User: The target is an N-acetyltransferase from Paenibacillus.

Target sequence: MNLNHIEEMPQLIRQATADEIATIVELKLRMFEEAGIKHYLKAEASAEIHATYAEMYRNLLAIHFVLEEEGSIVACAGAFLKSDIPYCFYETDCYGFIGDVYVMPEYRNRGYARRLTEEAISWLQAGGVKTIRLLASPAGRHLYETMGFKPTHEMELKL

Starting minibinder sequence: DEEEIKEIVEVLIEILKKTKKKDTLADNAFEIRQFLTKQIKKYEDKGNDEFAEFLRKALKNMHQYVYNVLKR

Predicted structure:
């Protein structure tokens, strides 16, 4: 058996196009469903998210990286350039944010979240940020720590 | 004017292509992004969407070039 032939099965990590934002939103909704928080979304949330991402793509403020398997997108990670007030934790007025990290269940534990996150990091570095932040799920915390992410002092008060 | 901005963009691309250190490359990309973003808003405010789009394509190409270098 030729193992090299098997390893050539198409798995492509690439940047999403604007035409694929609808698919990205669908993956985001799957992520919310798995987290049990989809019911917090407004009825218009999908359209509002789509419009927001389209504008951010146009202004080079965001991109998603996708994993394509046999013509279908089965995983993604989003990269977002954000601004904040300057203070001692940032070297510039902006920072990178990684979100929408989702891998469909049957594709998990194959290193895809790491590879997608690495692409997002490079894309954000090209945007000039010196700091990248994310919100780590319990399942993702170890991965992000091995990539060099460290917890911050941020605290949340839900009202 | 538009022709002057086009010449500046060409020079900025050449600076990026000659930049060897990754830290310096990222710093230069940030400066160029700030410049291009300001020009894009300027031409949009003037109603010149065609030139603003030209500048957006230049920003995209610059960003993609730097991303490709950094991910290696």
């Amino acid at each position: 058996m030729n193992l090299n032939h098997i390893e050539e099965m198409p798995q492509l990590i690439r940047q999403a196009t604007a035409d694929e934002i609808a698919t990205i939103v669908e993956l985001k909704l799957r992520m919310f469903e798995e987290a049990g928080i989809k019911h917090y979304l407004k009825a218009e949330a999908s359209a509002e998210i789509h419009a927001t991402y389209a504008e951010m793509y146009r202004n080079l403020l965001a991109i998603h990286f996708v994993l394509e398997e046999e013509g279908s997108i089965v995983a993604c990670a989003g990269a977002f350039l954000k601004s904040d007030i300057p203070y001692c934790f940032y070297e510039t007025d902006c920072y990178g944010f990684i979100g929408d990290v989702y891998v469909m269940p049957e594709y998990r534990n194959r290193g895809y979240a790491r590879r997608l996150t690495e692409e997002a990091i490079s894309w954000l570095q090209a945007g000039g940020v010196k700091t990248i932040r994310l919100l780590a799920s319990p399942a993702g915390r170890h991965l992000y720590e091995t990539m060099g992410f460290k917890p911050t002092h941020e605290m949340e008060l839900k009202l | 004017d538009e022709e002057e901005i086009k010449e500046i963009v060409e020079v900025l691309i050449e600076i990026l292509k000659k930049t060897k250190k990754k830290d310096t490359l990222a710093d230069n990309a940030f400066e160029i992004r700030q410049f291009l973003t300001k020009q894009i808003k300027k031409y949009e405010d003037k109603g010149n969407d065609e030139f603003a789009e030209f500048l957006r394509k230049a920003l995209k190409n610059m960003h993609q070039y730097v991303y490709n270098v950094l991910k290696r």

Reply: All structures and effects here come from computation rather than experiment.

User: What does R56L+H63F do to the binder?

Reply: Predicted binding is greatly reduced, so the parent sequence stays. In the parent, R56 hydrogen-bonds to the target's N59 and R58 backbone, while H63 lies against the target's W123 and A126 and hydrogen-bonds to W123. Neither new side chain can make such bonds. The model cannot place this design reliably, and the two mutations' effects cannot be separated.

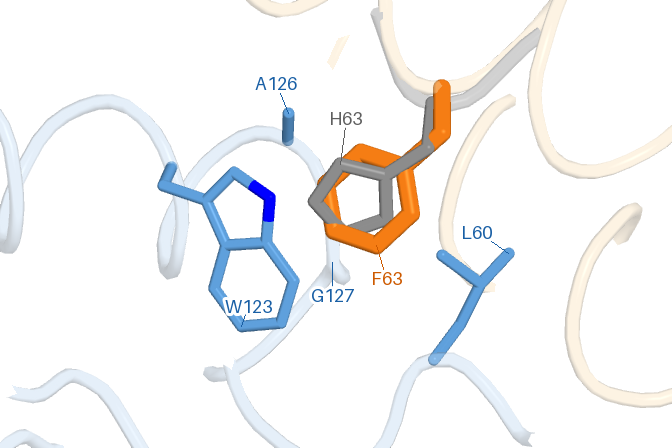
H63F near target L60, W123, A126 and G127, with the old side chain gray, the new one orange and target residues blue. In every panel, a dashed line is a polar contact in that particular model; the text goes by what most predictions agree on, which may be fewer bonds.

User: How about A26L+E44V?

Reply: Computed binding holds steady, and neither mutation is kept. Both sit in helix 2, where leucine 26, like alanine, only grazes the target's Q125. Valine removes E44's salt bridge to the target's R58, and binder R56 loses its bond to that residue's backbone. These links may be dispensable, or offset by a new contact between binder R33 and target G127.

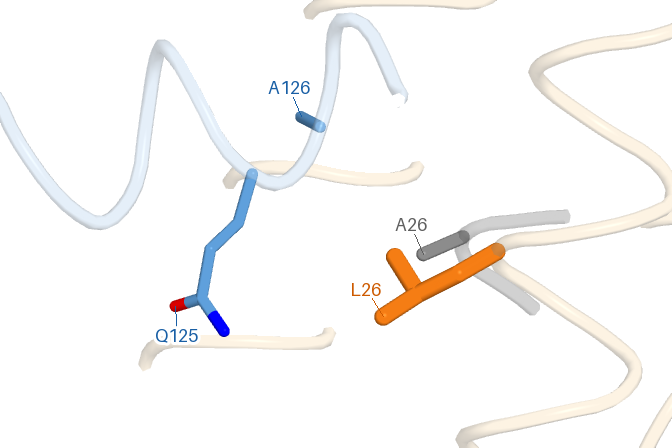
A26L beside target Q125 and A126.

User: What happens with I8E+K60H?

Reply: This pair is expected to help, and the design becomes the parent sequence. Position 8, in helix 1, makes no lasting target contact before or after. In helix 3, K60 rests against the target's L60, which histidine only brushes. The contacts don't explain the gain, and neither mutation can be credited alone.

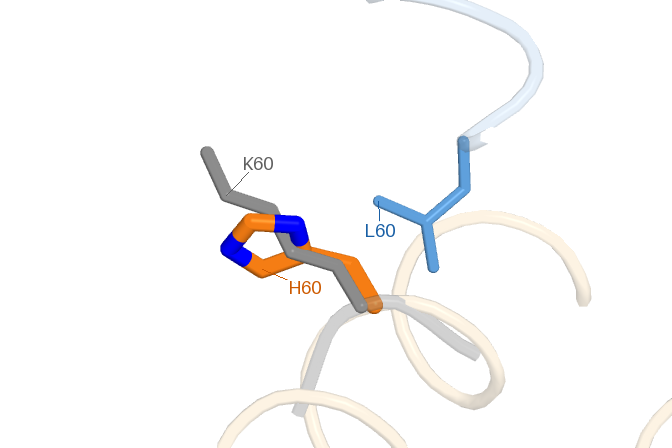
K60H next to target L60.

User: And K71G?

Reply: Computed binding goes down, so K71 stays. This lysine near the end of helix 3 forms a salt bridge with the target's E119. Glycine gives up that charge pair and also favors helices less, either of which could account for the drop.

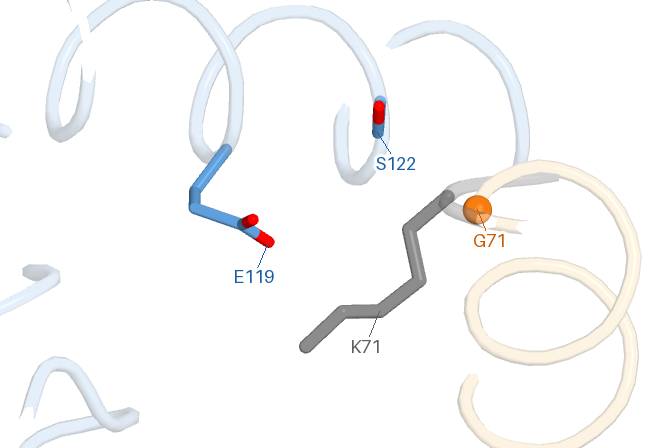
K71G with target E119 and S122.

User: What does the model make of A29L+R33V?

Reply: The design is far less likely to bind, by the model, and is set aside. In helix 2, leucine presses against the target's A126, which A29 hardly reaches. Valine loses R33's hydrogen bond to the backbone of target L60, while binder H60 gains contact with target R58. Crowding at 29, the lost bond, or both could be responsible.

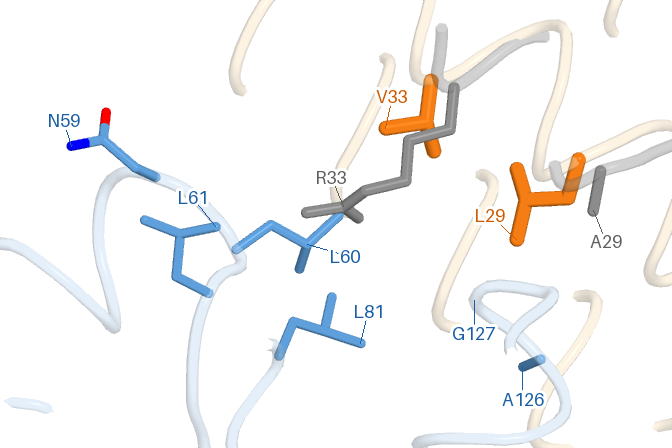
R33V and A29L among target N59, L60, L61, L81, A126 and G127.

User: What about A29I by itself?

Reply: It is expected to hurt, so the parent sequence is unchanged. Like leucine, isoleucine makes fuller contact with the target's A126. More contact need not mean a better fit, and a bulky, greasy side chain seems ill suited to this spot at the end of a target helix.

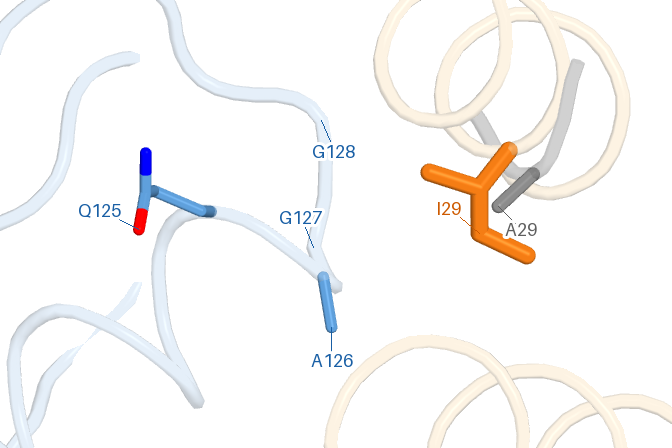
A29I near target Q125, A126, G127 and G128.

User: Does D1G change anything?

Reply: Predicted binding is unchanged, and D1 stays. Neither residue engages the target from the loop at the binder's N-terminus.

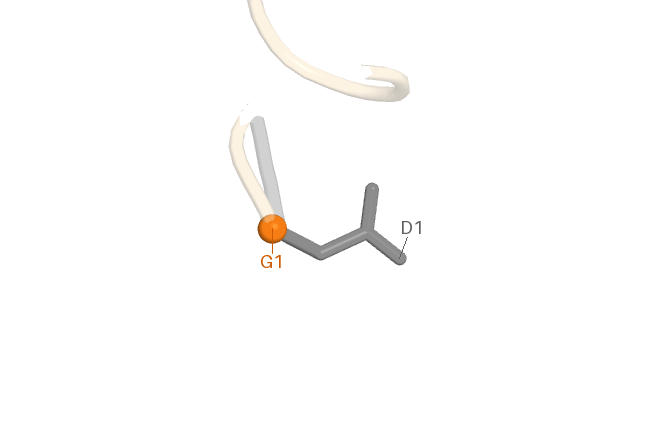
D1G, with no target residue close enough to draw.

User: And the charge reversal E50K?

Reply: Computed binding stays level, and the mutation is not kept. Position 50 in helix 3 finds no regular partner on the target with either charge.

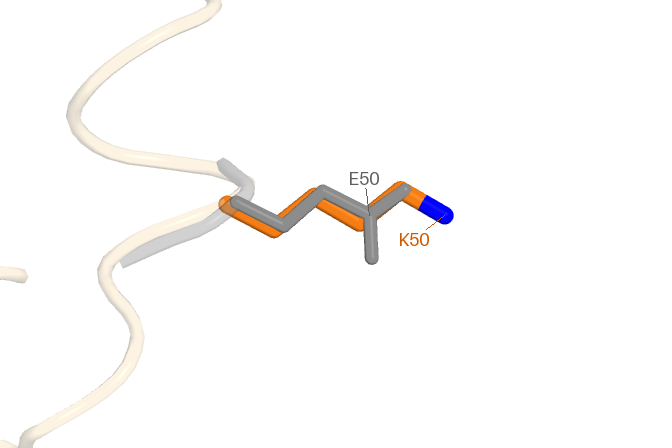
E50K, with no target residue near enough to show.

User: How does A26P+R33Q fare?

Reply: Computed binding falls sharply, and the parent sequence stands. No dependable complex emerges, so the new contacts are unknown. Proline may distort helix 2 where A26 skims the target's Q125 and G128, and glutamine may be too short to replace R33's bond to the target's L60 backbone. Neither explanation is tested separately.

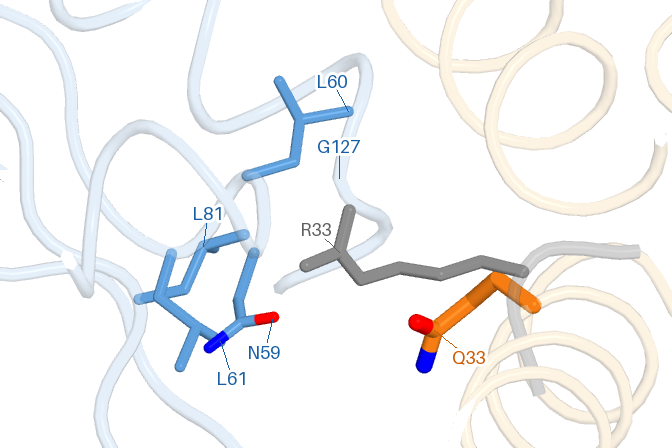
R33Q laid onto the earlier design's pose, with target N59, L60, L61, L81 and G127.

User: What is the effect of L70I?

Reply: Predicted binding is improved, and L70I joins the parent sequence. From the end of helix 3, leucine lies against the target's Q125 and A126. Isoleucine keeps those contacts and also reaches S122. With size and hydrophobicity alike, its earlier branching probably fits the face of this target helix better.

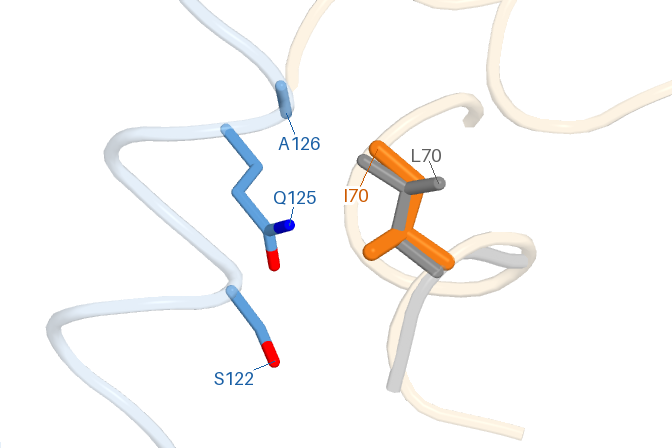
L70I against target S122, Q125 and A126.

User: What about Q39E?

Reply: It is expected to make no real difference and is not carried forward. Neither side chain reaches the target consistently from helix 2. Binder F30 loses touch with the target's T92, at no apparent cost.

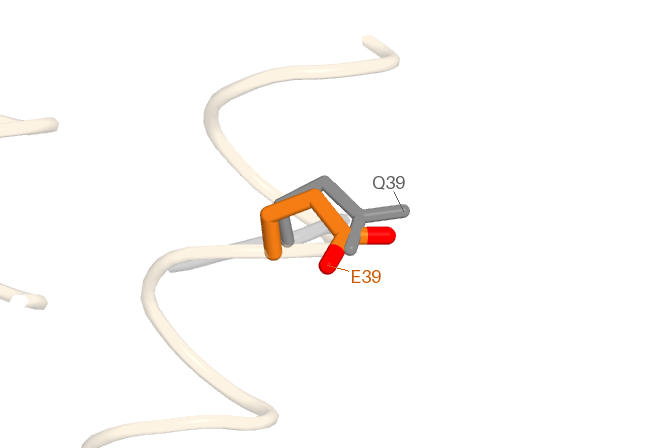
Q39E, with no target residue close enough to draw.

User: How does R33Y+I70E compare?

Reply: This design is expected to hurt badly, so the parent sequence remains. Tyrosine trades R33's bond to the target's L60 backbone for one to the A126 backbone, and leans on G127. Glutamate at 70 keeps contact with target Q125 but loses S122 and A126. A charge may suit that site poorly, though this pair alone cannot show which mutation is responsible.

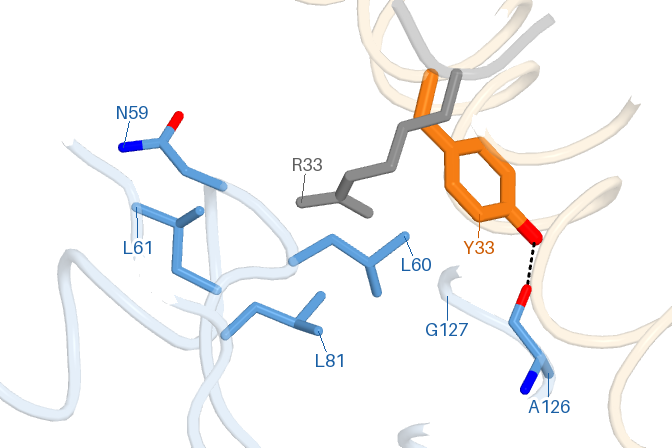
R33Y among target N59, L60, L61, L81, A126 and G127.

User: What does F30R do?

Reply: Predicted binding is about the same, and F30 stays. The phenylalanine in helix 2 covers the target's loop residues T92 and G128, while arginine retains only G128. An aromatic ring does not appear essential here.

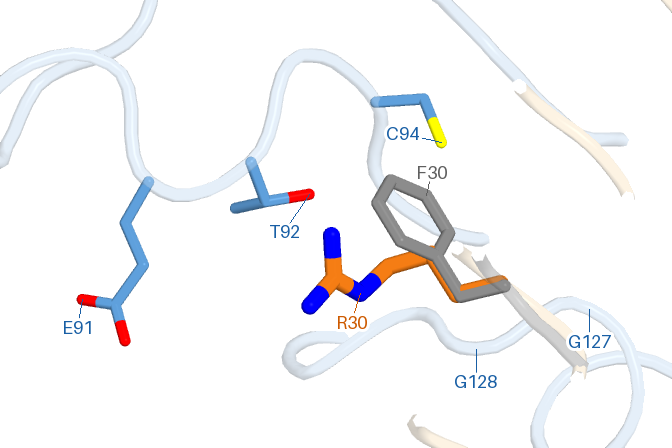
F30R near target E91, T92, C94, G127 and G128.

User: And R33Y alone?

Reply: Computed binding is essentially unmoved, so R33 stays. Tyrosine again bonds to the target's A126 backbone and touches G127, apparently making up for the lost bond to L60. This points to I70E as the likely cause of the large drop when the two are combined.

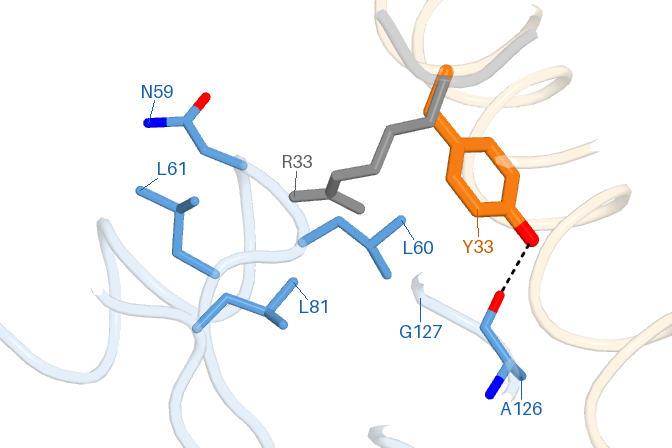
R33Y alone, with target N59, L60, L61, L81, A126 and G127.

User: What happens with A29N?

Reply: The design is more likely to bind, by the model, and becomes the parent sequence. Where alanine hardly meets the target's A126, asparagine hydrogen-bonds to its backbone. Carbonyls at a helix's end often lack partners, which may explain why a small polar amide suits this site better than isoleucine. Binder F30 loses its contact with target T92.

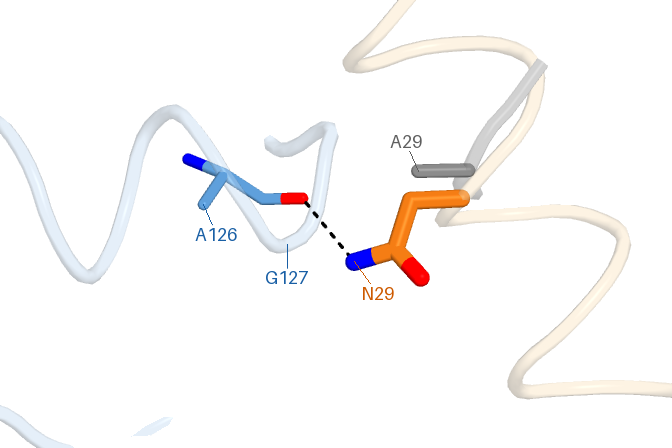
A29N beside target A126 and G127.

User: Does D23E matter?

Reply: Predicted binding is unchanged, and the mutation is left out. D23 in helix 2 has no lasting target contact, whereas the longer glutamate forms a salt bridge with the target's K130. Binder D27 already pairs with that lysine, so another partner may add little.

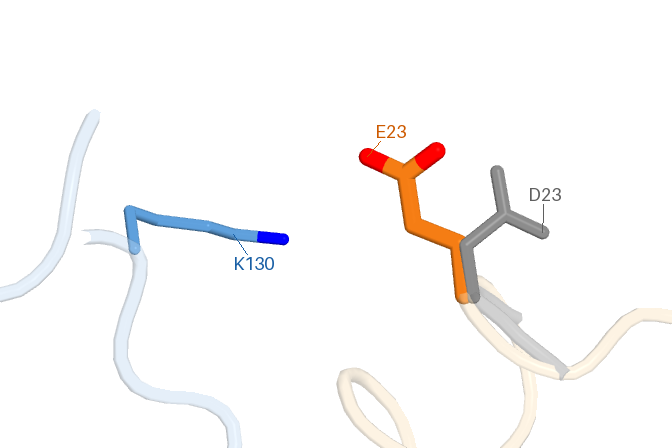
D23E with target K130.

User: How about V66D?

Reply: Computed binding drops steeply, so V66 stays. Valine in helix 3 sits against the target's A126, and aspartate still does. The contact persists, but it now puts a charge against a nonpolar alanine, probably costing the aspartate its surrounding water with nothing in return.

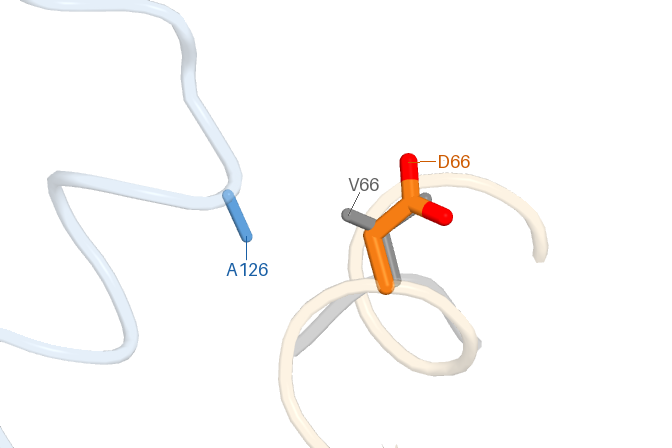
V66D against target A126.

User: And D45K?

Reply: It is expected neither to help nor to hurt, and D45 stays. This helix 2 position has no persistent target contact with either charge.

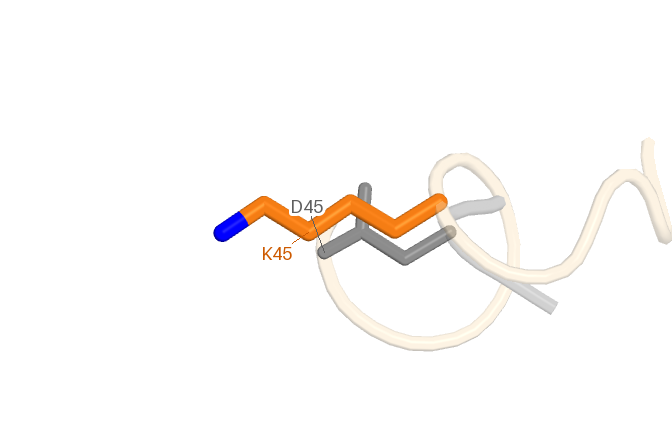
D45K, with no target residue near enough to show.

User: Which design is best overall?

Reply: The one carrying I8E+A29N+K60H+L70I. Its predicted binding is greatly improved over the start, and its interface is modelled with confidence.

Final sequence: DEEEIKEEVEVLIEILKKTKKKDTLADNNFEIRQFLTKQIKKYEDKGNDEFAEFLRKALHNMHQYVYNVIKR

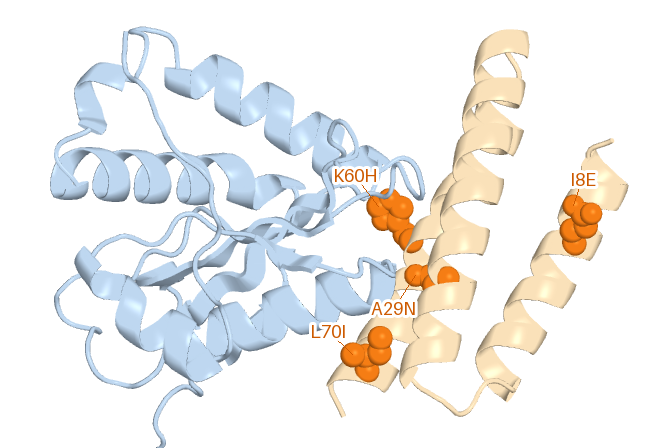
The whole final complex, with the target pale blue, the binder pale orange and side chains that differ from the start as orange spheres.

User: What does this target want from a binder?

Reply: The predictions favor a close fit of binder helix 3 along the target helix running from E119 to G127. That means hydrophobic side chains at 66 and 70 against the target's A126, with isoleucine preferred over leucine at 70, and a lysine at 71 to pair with target E119. Binder H63 and Y67 both meet the target's W123, and Y67 also bonds to E119, though neither is tested alone.

Around this core, the model favors hydrogen bonds to the target's backbone. A small polar N29 bonds to A126, and position 33 accepts arginine or tyrosine, each long enough to reach a backbone partner. In the final complex, binder H60 bonds to the backbone of target R58 and touches L60, while binder R56 bonds to target N59. Changing R56 and H63 together to nonpolar residues is strongly disfavored.

The predictions argue against acidic residues at 66 and probably 70, bulky hydrophobic residues at 29, glycine at 71, and possibly proline within helix 2. They show little to gain from another acid near the target's K130, or from the charge changes at binder positions 1, 39, 45 and 50.